# Mutating a nanobody against a halobacterial output domain protein

The target was a halobacterial output domain-containing protein from Natrialbaceae.

Target sequence: MEPEPRLNATAGSSSPTSVHHDFSGSQTASLAVIETVAAVSRMDPIELPPLYDVINPDALNTLFEPHERRTDSELRIEFSYNGFDIVVREGPEVVVRLED

Starting nanobody, numbered sequentially along the chain: EVQLVESGGGVVQPGGSLRLSCVASRITLSDRAVAWYRQTPGNQRDWLATISIPGNTYYADSVKGRFTVSRDNAKNTVYLQMNSLRPEDTALYYCRDNRDGYWGQGTLVTVSS

Predicted structure:
Amino acid sequence: MEPEPRLNATAGSSSPTSVHHDFSGSQTASLAVIETVAAVSRMDPIELPPLYDVINPDALNTLFEPHERRTDSELRIEFSYNGFDIVVREGPEVVVRLED
Amino acid sequence: EVQLVESGGGVVQPGGSLRLSCVASRITLSDRAVAWYRQTPGNQRDWLATISIPGNTYYADSVKGRFTVSRDNAKNTVYLQMNSLRPEDTALYYCRDNRDGYWGQGTLVTVSS
């Protein structure tokens, strides 16, 4: 079964320098990372390496937990996952940087 | 027959706003990812933004913070809200159904002083 398409560039070769995904309330930070990387990679999320191999997902989720009052608008976590440089930051958003 | 019809294009001053619509017939946009692209003469189509089935939104760096994709399932319509428009945003804008690969015919946006 083909993965569900999330990003599709069949019409052309436009290559953005990064892909941005805003997440809020109903999506955890770890799920946001997994789904964004899956979309960029054109992979089903089940095909990706486990996120816990590179970062503690529970800790990441706690840092960006919905409904929590935060005073630090500069919260920013960076790591590498599946060959991409990932930033999770206040917004909240995930940014996947496309290498090269 | 399946059709995607873009509308809302026009001429606007730099810094202005436009909202594009993509209305579908004979398919349901809520069960597929829908993407926006744009194209200038002599170039390939550039991917801009996608809204996925559960409603996650994804943006190219060039439009993040200025463009917003959204969907109204009751109207079988996907929108692209474009703010802070620049002359380099001048292009023919297309929506695309990412499940079956249908394209609309495009709507022209011209940003000029």

All the structures and binding changes we will look at were computed, and none was measured.

## Ala33 to Leu

We began in the nanobody's CDR1, where Ala33 rested against the target's Pro5. With leucine there, the mutant was predicted to bind far worse, and the starting design remained the parent. The complex could no longer be modelled reliably. Perhaps a space that suited a methyl group had no room for a branched side chain.

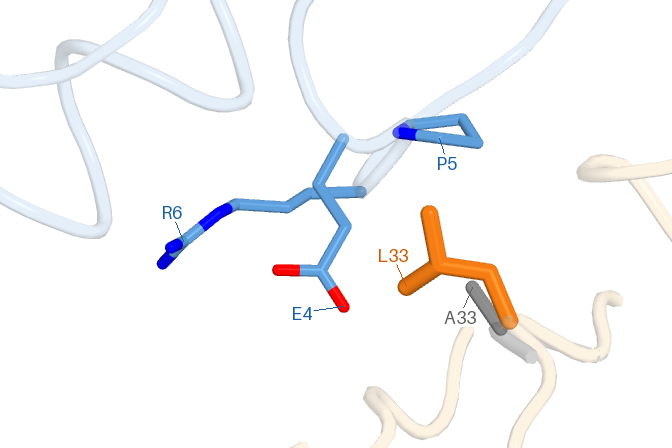
Ala33 to Leu laid onto the parent's pose near Glu4, Pro5 and Arg6, with the old side chain gray, the new one orange and target residues blue. Here and below, any dashes link polar atoms that lie close in one sampled model; the text follows the consensus of the predictions, so the two can differ.

## Thr57 to Leu

In CDR2, Thr57 hydrogen-bonded through its backbone to the target's His21. The leucine mutant was expected to be a stronger binder, and it became the parent. It made the same backbone bond and added no contact of its own, so the contacts did not explain the gain.

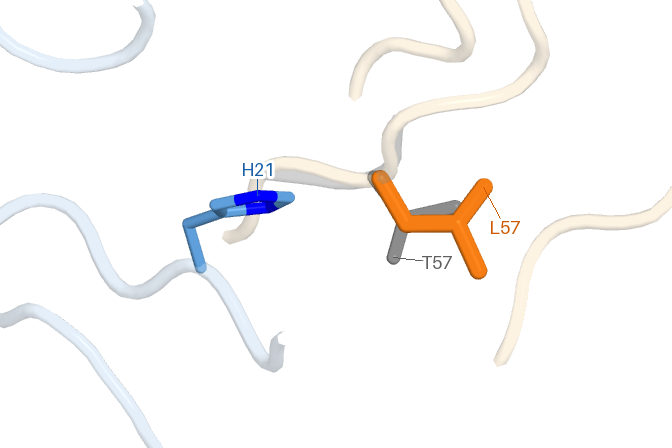
Thr57 to Leu, beside the target's His21.

## Tyr58 to Phe and Asn98 to Asp

Next door, Tyr58 lay against the target's Leu7, Val19, His21, Thr36 and Ala39, while Asn98 in CDR3 hydrogen-bonded to the backbone of the target's Arg6. Changing them to phenylalanine and aspartate was predicted to improve binding greatly, and both mutations were carried forward.

Phe58 traded Leu7 for Glu35 and kept its other partners, whereas Asp98 had no lasting contact. Elsewhere, the nanobody's Asn56 gained a hydrogen bond to the target's Gln27, and its Thr50 lost touch with Leu7. A ring without a hydroxyl may have suited the partly nonpolar patch better, but neither mutation could be credited separately.

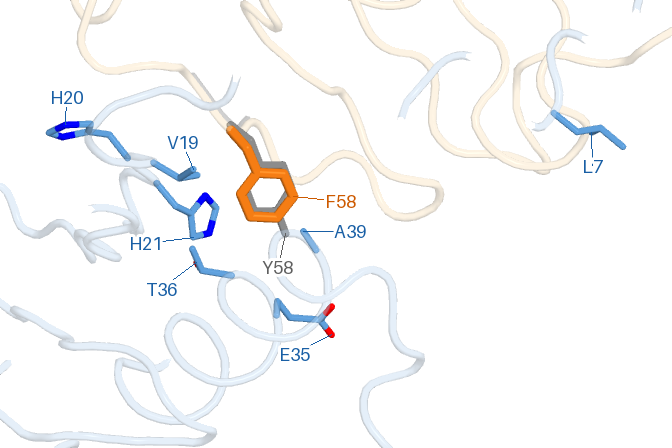
Tyr58 to Phe, among the target's Leu7, Val19, His21, Glu35, Thr36 and Ala39.

## Asn56 to Asp

Asn56, in CDR2, now held the target's Gln27 by that hydrogen bond and leaned on His21. Aspartate was predicted to be severely damaging and was not kept. No dependable binding arrangement emerged. The two side chains are nearly the same shape, so charge was the likely culprit: a carboxylate could be repelled by the target's nearby Glu35.

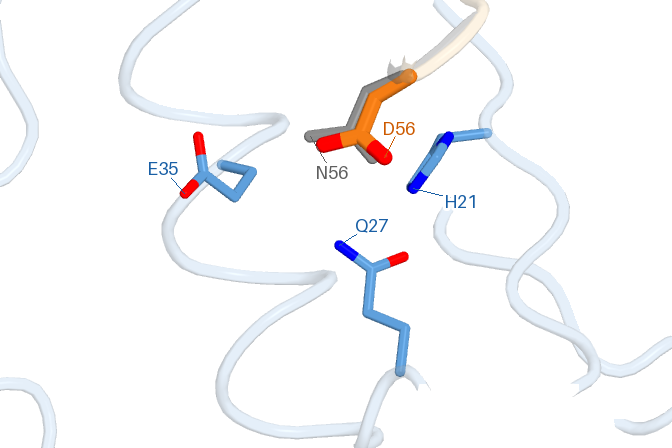
Asn56 to Asp on the parent's pose, near the target's His21, Gln27 and Glu35.

## Leu57 to Lys and Phe58 to Ile

This mutant altered both Leu57, with its backbone bond to the target's His21, and Phe58, which touched Val19, His21, Glu35, Thr36 and Ala39. It was a much poorer predicted binder, and the parent stood. Its position on the target was uncertain. Losing the broad ring may have mattered, though the new positive charge could also have contributed.

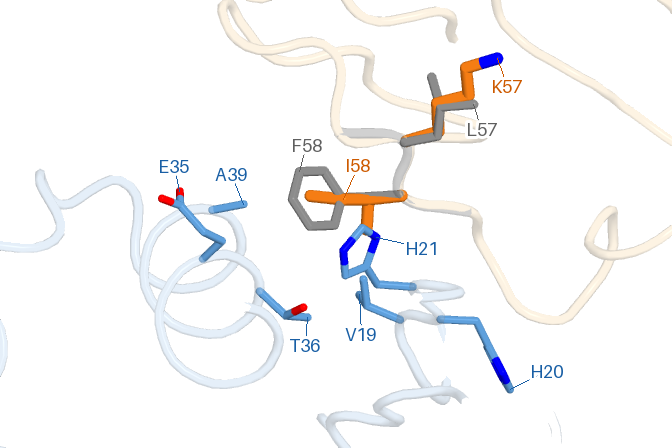
Leu57 to Lys and Phe58 to Ile on the parent's pose, with the target's Val19, His21, Glu35, Thr36 and Ala39.

## Phe58 to Ser

Here Phe58 alone was changed, putting serine where the ring had bridged the target's strand at Val19 and His21 and its helix at Glu35, Thr36 and Ala39. The mutation was predicted to impair binding severely, so phenylalanine stayed. The complex lacked a convincing structure, presumably because a small polar side chain could not span that surface.

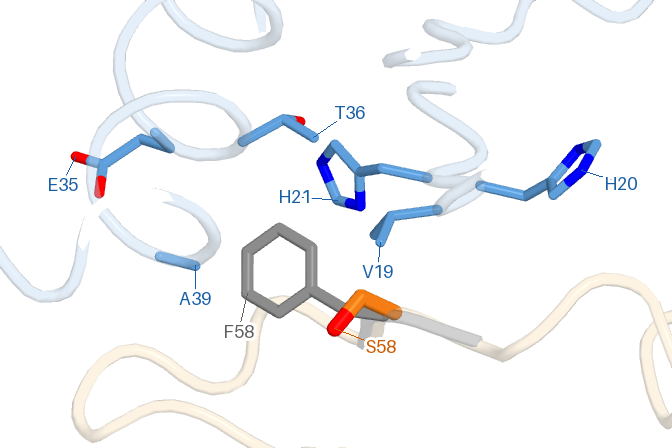
Phe58 to Ser on the parent's pose, facing the target's Val19, His21, Glu35, Thr36 and Ala39.

## Phe58 to His and Arg96 to Tyr

Histidine next replaced Phe58 on the same patch, and tyrosine replaced Arg96, a CDR3 residue whose positive charge sat close to the target's Arg42. We were left with a design expected to be a far weaker binder, and we kept neither mutation. It could not be placed with confidence. Any relief of charge repulsion was apparently outweighed, whether by the smaller, more polar ring at 58 or by the tyrosine itself.

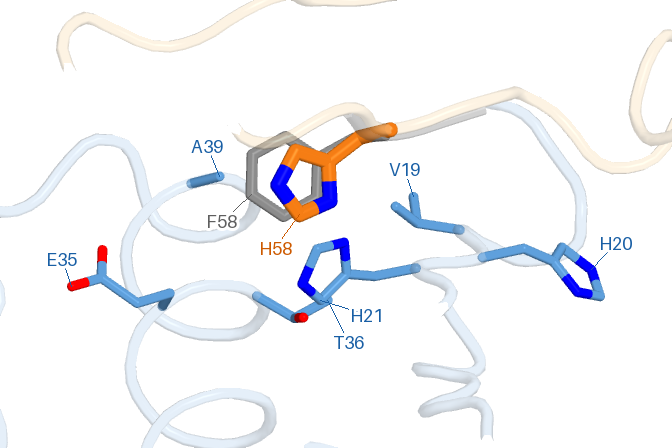
Phe58 to His on the parent's pose, near the target's Val19, His21, Glu35, Thr36 and Ala39.

## Thr50 to Leu

Thr50, in CDR2, no longer had any consistent contact with the target. Leucine there was predicted to be advantageous, and this mutant took over as the parent.

Leu50 made no consistent contact either. However, the nanobody's framework residue Trp47 gained a backbone-to-backbone hydrogen bond with the target's Ser14, while Asn56 lost its bond to Gln27. The effect was probably indirect, with the larger side chain perhaps settling its neighbours within the nanobody.

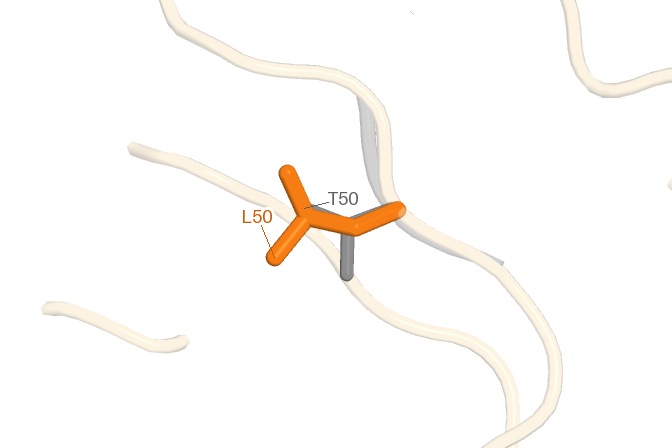
Thr50 to Leu, with no target residue near enough to draw.

## Leu57 to Tyr and Phe58 to Asn

This pair put tyrosine at Leu57, whose backbone held the target's His21, and asparagine at Phe58, which covered the strand and helix patch. The mutant was predicted to bind much worse and was set aside. No trustworthy complex was obtained. A ring one position earlier seemingly could not stand in for Phe58, although the two effects could not be separated.

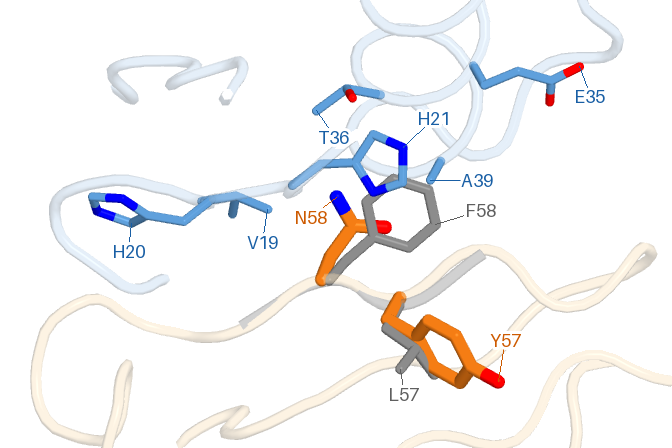
Leu57 to Tyr and Phe58 to Asn on the parent's pose, with the target's Val19, His21, Glu35, Thr36 and Ala39.

## Asn56 to Thr

By now, the remaining contact of Asn56 was with the target's His21. Threonine gave a poorer predicted binder, so asparagine was retained. Thr56 formed a hydrogen bond to the target's Glu35 but no longer lay against His21. The new bond apparently did not repay that loss, and a flat, neutral amide may simply have fitted better.

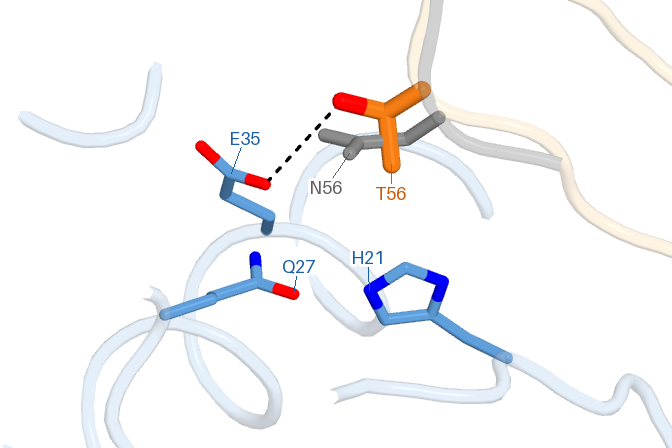
Asn56 to Thr, near the target's His21, Gln27 and Glu35.

## Asp98 to Gly

Back in CDR3, Asp98 only grazed the target's Arg42. Removing its side chain was predicted to be highly damaging, and the parent was unchanged. The binding arrangement became uncertain, which so faint a contact hardly explained. Glycine may have loosened the loop, and it also removed a negative charge near the target's arginine.

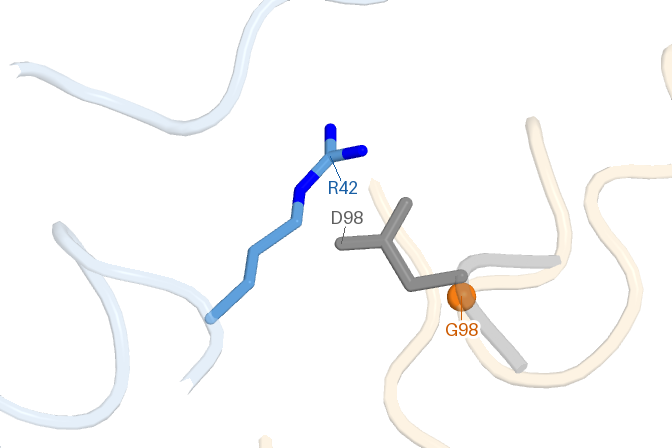
Asp98 to Gly on the parent's pose, near the target's Arg42.

## Phe58 to Leu

Leucine kept position 58 hydrophobic, where phenylalanine had met the target's Val19, His21, Glu35, Thr36 and Ala39. This mutant was expected to be a much weaker binder and was dropped. It yielded no reliable complex. Since leucine fared as serine had, hydrophobicity alone seemed insufficient, and the patch probably needed the reach and flat face of an aromatic ring.

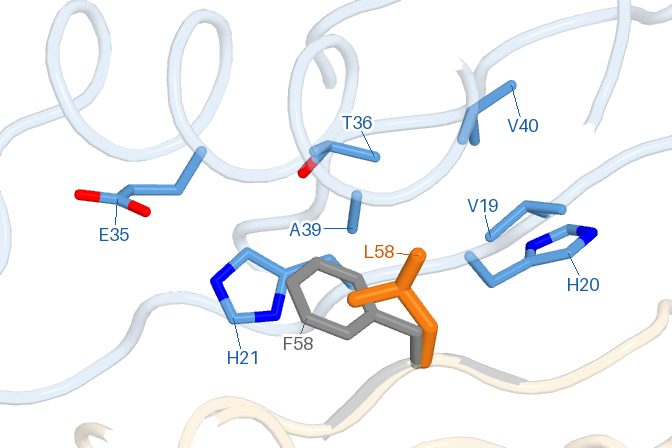
Phe58 to Leu on the parent's pose, with the target's Val19, His21, Glu35, Thr36, Ala39 and Val40.

## Asn56 to Tyr and Asp98 to Thr

Now Asn56, against the target's His21, became tyrosine, and Asp98, at the fringe of the target's Arg42, became threonine. Together they were predicted to impair binding sharply, and neither was adopted. The nanobody's placement was unresolved. Crowding at 56 and loss of charge at 98 were both plausible causes, as each position had already been sensitive on its own.

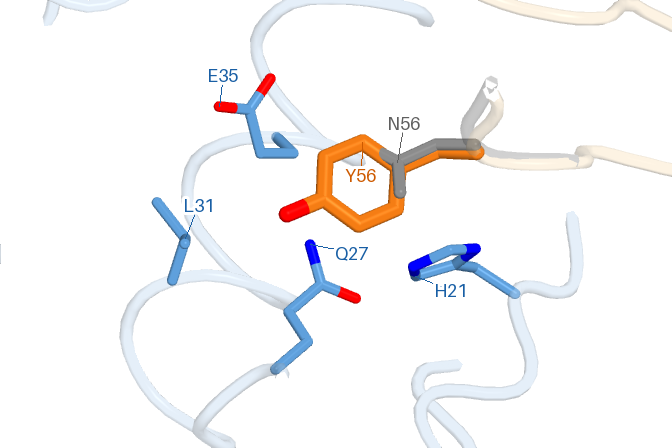
Asn56 to Tyr on the parent's pose, near the target's His21, Gln27, Leu31 and Glu35.

## Phe58 to Ile and Tyr59 to Met

Isoleucine again replaced Phe58 on its patch, this time with methionine for Tyr59, a CDR2 residue whose backbone hydrogen-bonded to that of the target's His20. The pair made a far poorer predicted binder, so the parent stayed. The modelled complex was unreliable. Given the earlier single mutants at 58, the missing ring there was the leading suspect, though methionine was not tested alone.

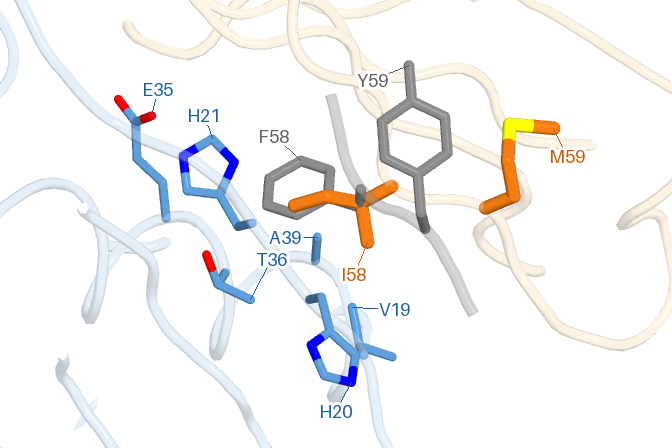
Phe58 to Ile and Tyr59 to Met, with the target's Val19, His20, His21, Glu35, Thr36 and Ala39.

## Tyr59 to Gln

We then come to Tyr59 by itself, with its backbone bond to the target's His20. Glutamine was predicted to be tolerated, with essentially no change, and tyrosine stayed in the parent. The bond survived, although neighbouring Phe58 lost contact with the target's Val19. Because this position bound through its main chain, its ring was probably dispensable.

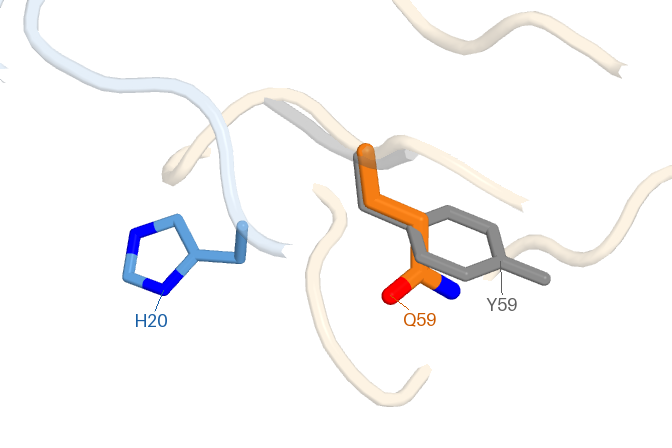
Tyr59 to Gln, beside the target's His20.

## Leu57 to Pro

Leu57, backbone-bonded to the target's His21, was changed to proline. The mutant was predicted to bind about as well as the parent, which we kept. Pro57 preserved the bond, while Phe58 again slipped off the target's Val19. Proline has no backbone NH to donate, so the bond presumably used the carbonyl oxygen at 57.

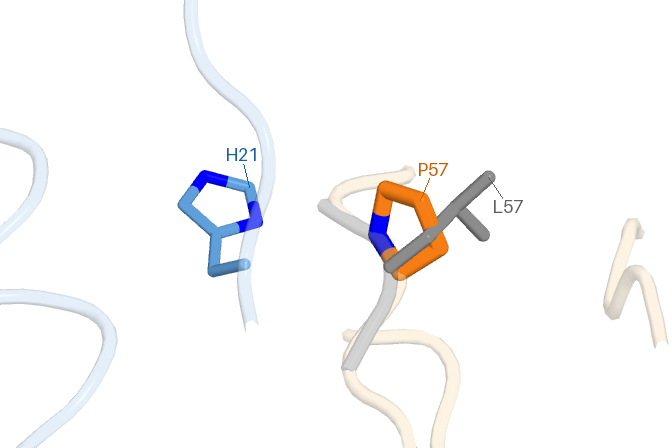
Leu57 to Pro, beside the target's His21.

## Asp31 to Leu

Asp31, in CDR1, had no persistent partner on the target. Swapping it for leucine left predicted binding about the same, and the mutation was not carried forward. Leu31 found no partner either, so the position probably lay too far from the interface for its charge or shape to matter.

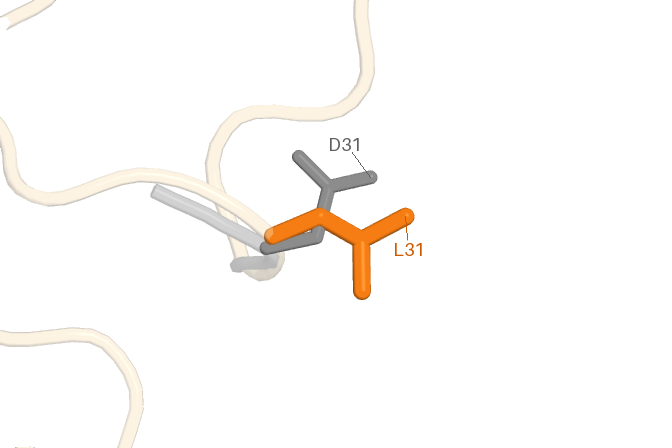
Asp31 to Leu, with no target residue close enough to show.

## Tyr59 to Trp

Tryptophan put a larger ring on Tyr59, the backbone partner of the target's His20. This mutant was predicted to bind worse and was not retained. The His20 bond held, but the nanobody's Trp47 lost its backbone bond to the target's Ser14. Since glutamine had been tolerated, extra bulk may have been the problem, shifting the nanobody enough to disturb a framework contact.

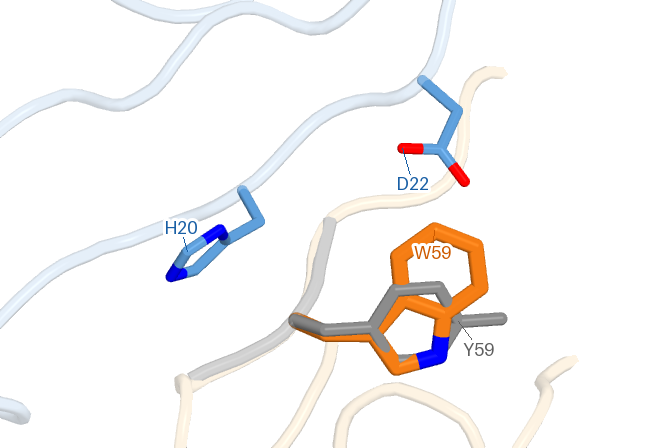
Tyr59 to Trp, near the target's His20 and Asp22.

## Phe58 to Asn and Asp98 to Asn

Asparagine replaced both Phe58, on the target's strand and helix patch, and Asp98, in marginal contact with the target's Arg42. The combination was predicted to be very damaging, and the parent remained. No credible complex was found. Asn98 had been compatible with a modelled interface in the starting design, which made the lost ring the likelier cause, without isolating it.

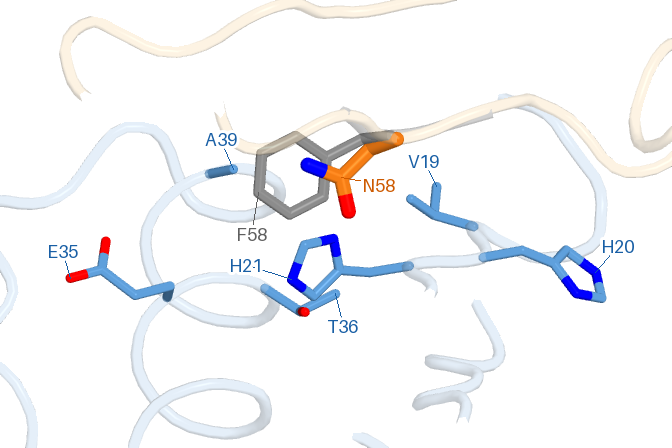
Phe58 to Asn on the parent's pose, with the target's Val19, His21, Glu35, Thr36 and Ala39.

## What the target wants from a binder

The best design carried Thr50 to Leu, Thr57 to Leu, Tyr58 to Phe and Asn98 to Asp. It was expected to be a far stronger binder than the starting nanobody, and its interface was modelled with confidence.

Final sequence: EVQLVESGGGVVQPGGSLRLSCVASRITLSDRAVAWYRQTPGNQRDWLALISIPGNLFYADSVKGRFTVSRDNAKNTVYLQMNSLRPEDTALYYCRDDRDGYWGQGTLVTVSS

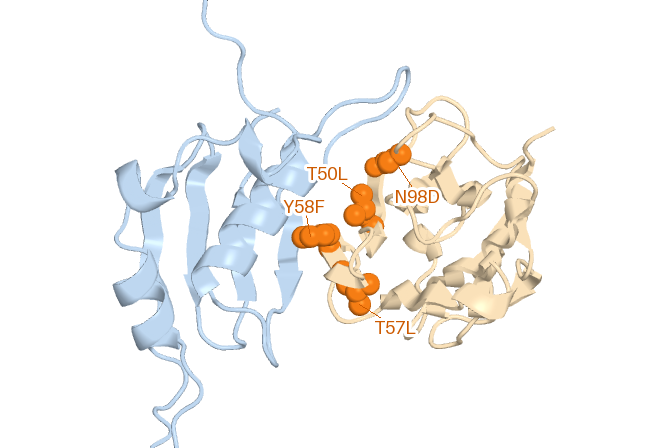
The final complex, with the target pale blue, the nanobody pale orange and side chains that differ from the start as orange spheres.

Above all, the predictions favored phenylalanine at nanobody position 58, bridging the target's strand at Val19 and His21 and its helix at Glu35, Thr36 and Ala39. Beside it, they favored neutral asparagine at 56. Positions 57 and 59 held the target's His21 and His20 through their backbones and allowed more variety: leucine or proline at 57, tyrosine or glutamine at 59. Leucine at 50 and aspartate at 98 were also preferred, despite little or no direct contact.

The framework supplied much of the remaining interface, although it was never mutated. The nanobody's Trp47 lay against the target's Leu7, Pro16 and Val19, residues 44 to 47 gripped the target's loop from Gly12 to Ser14, and Asp61 hydrogen-bonded to Thr17 and Ser18. The nanobody's Lys64 formed salt bridges with the target's Asp22 and Glu93.

The predictions argued against leucine at 33, aspartate or threonine at 56, tryptophan at 59 and glycine at 98. Most consistently, they argued against giving up the six-membered ring at 58, since every mutant without it was a far poorer predicted binder.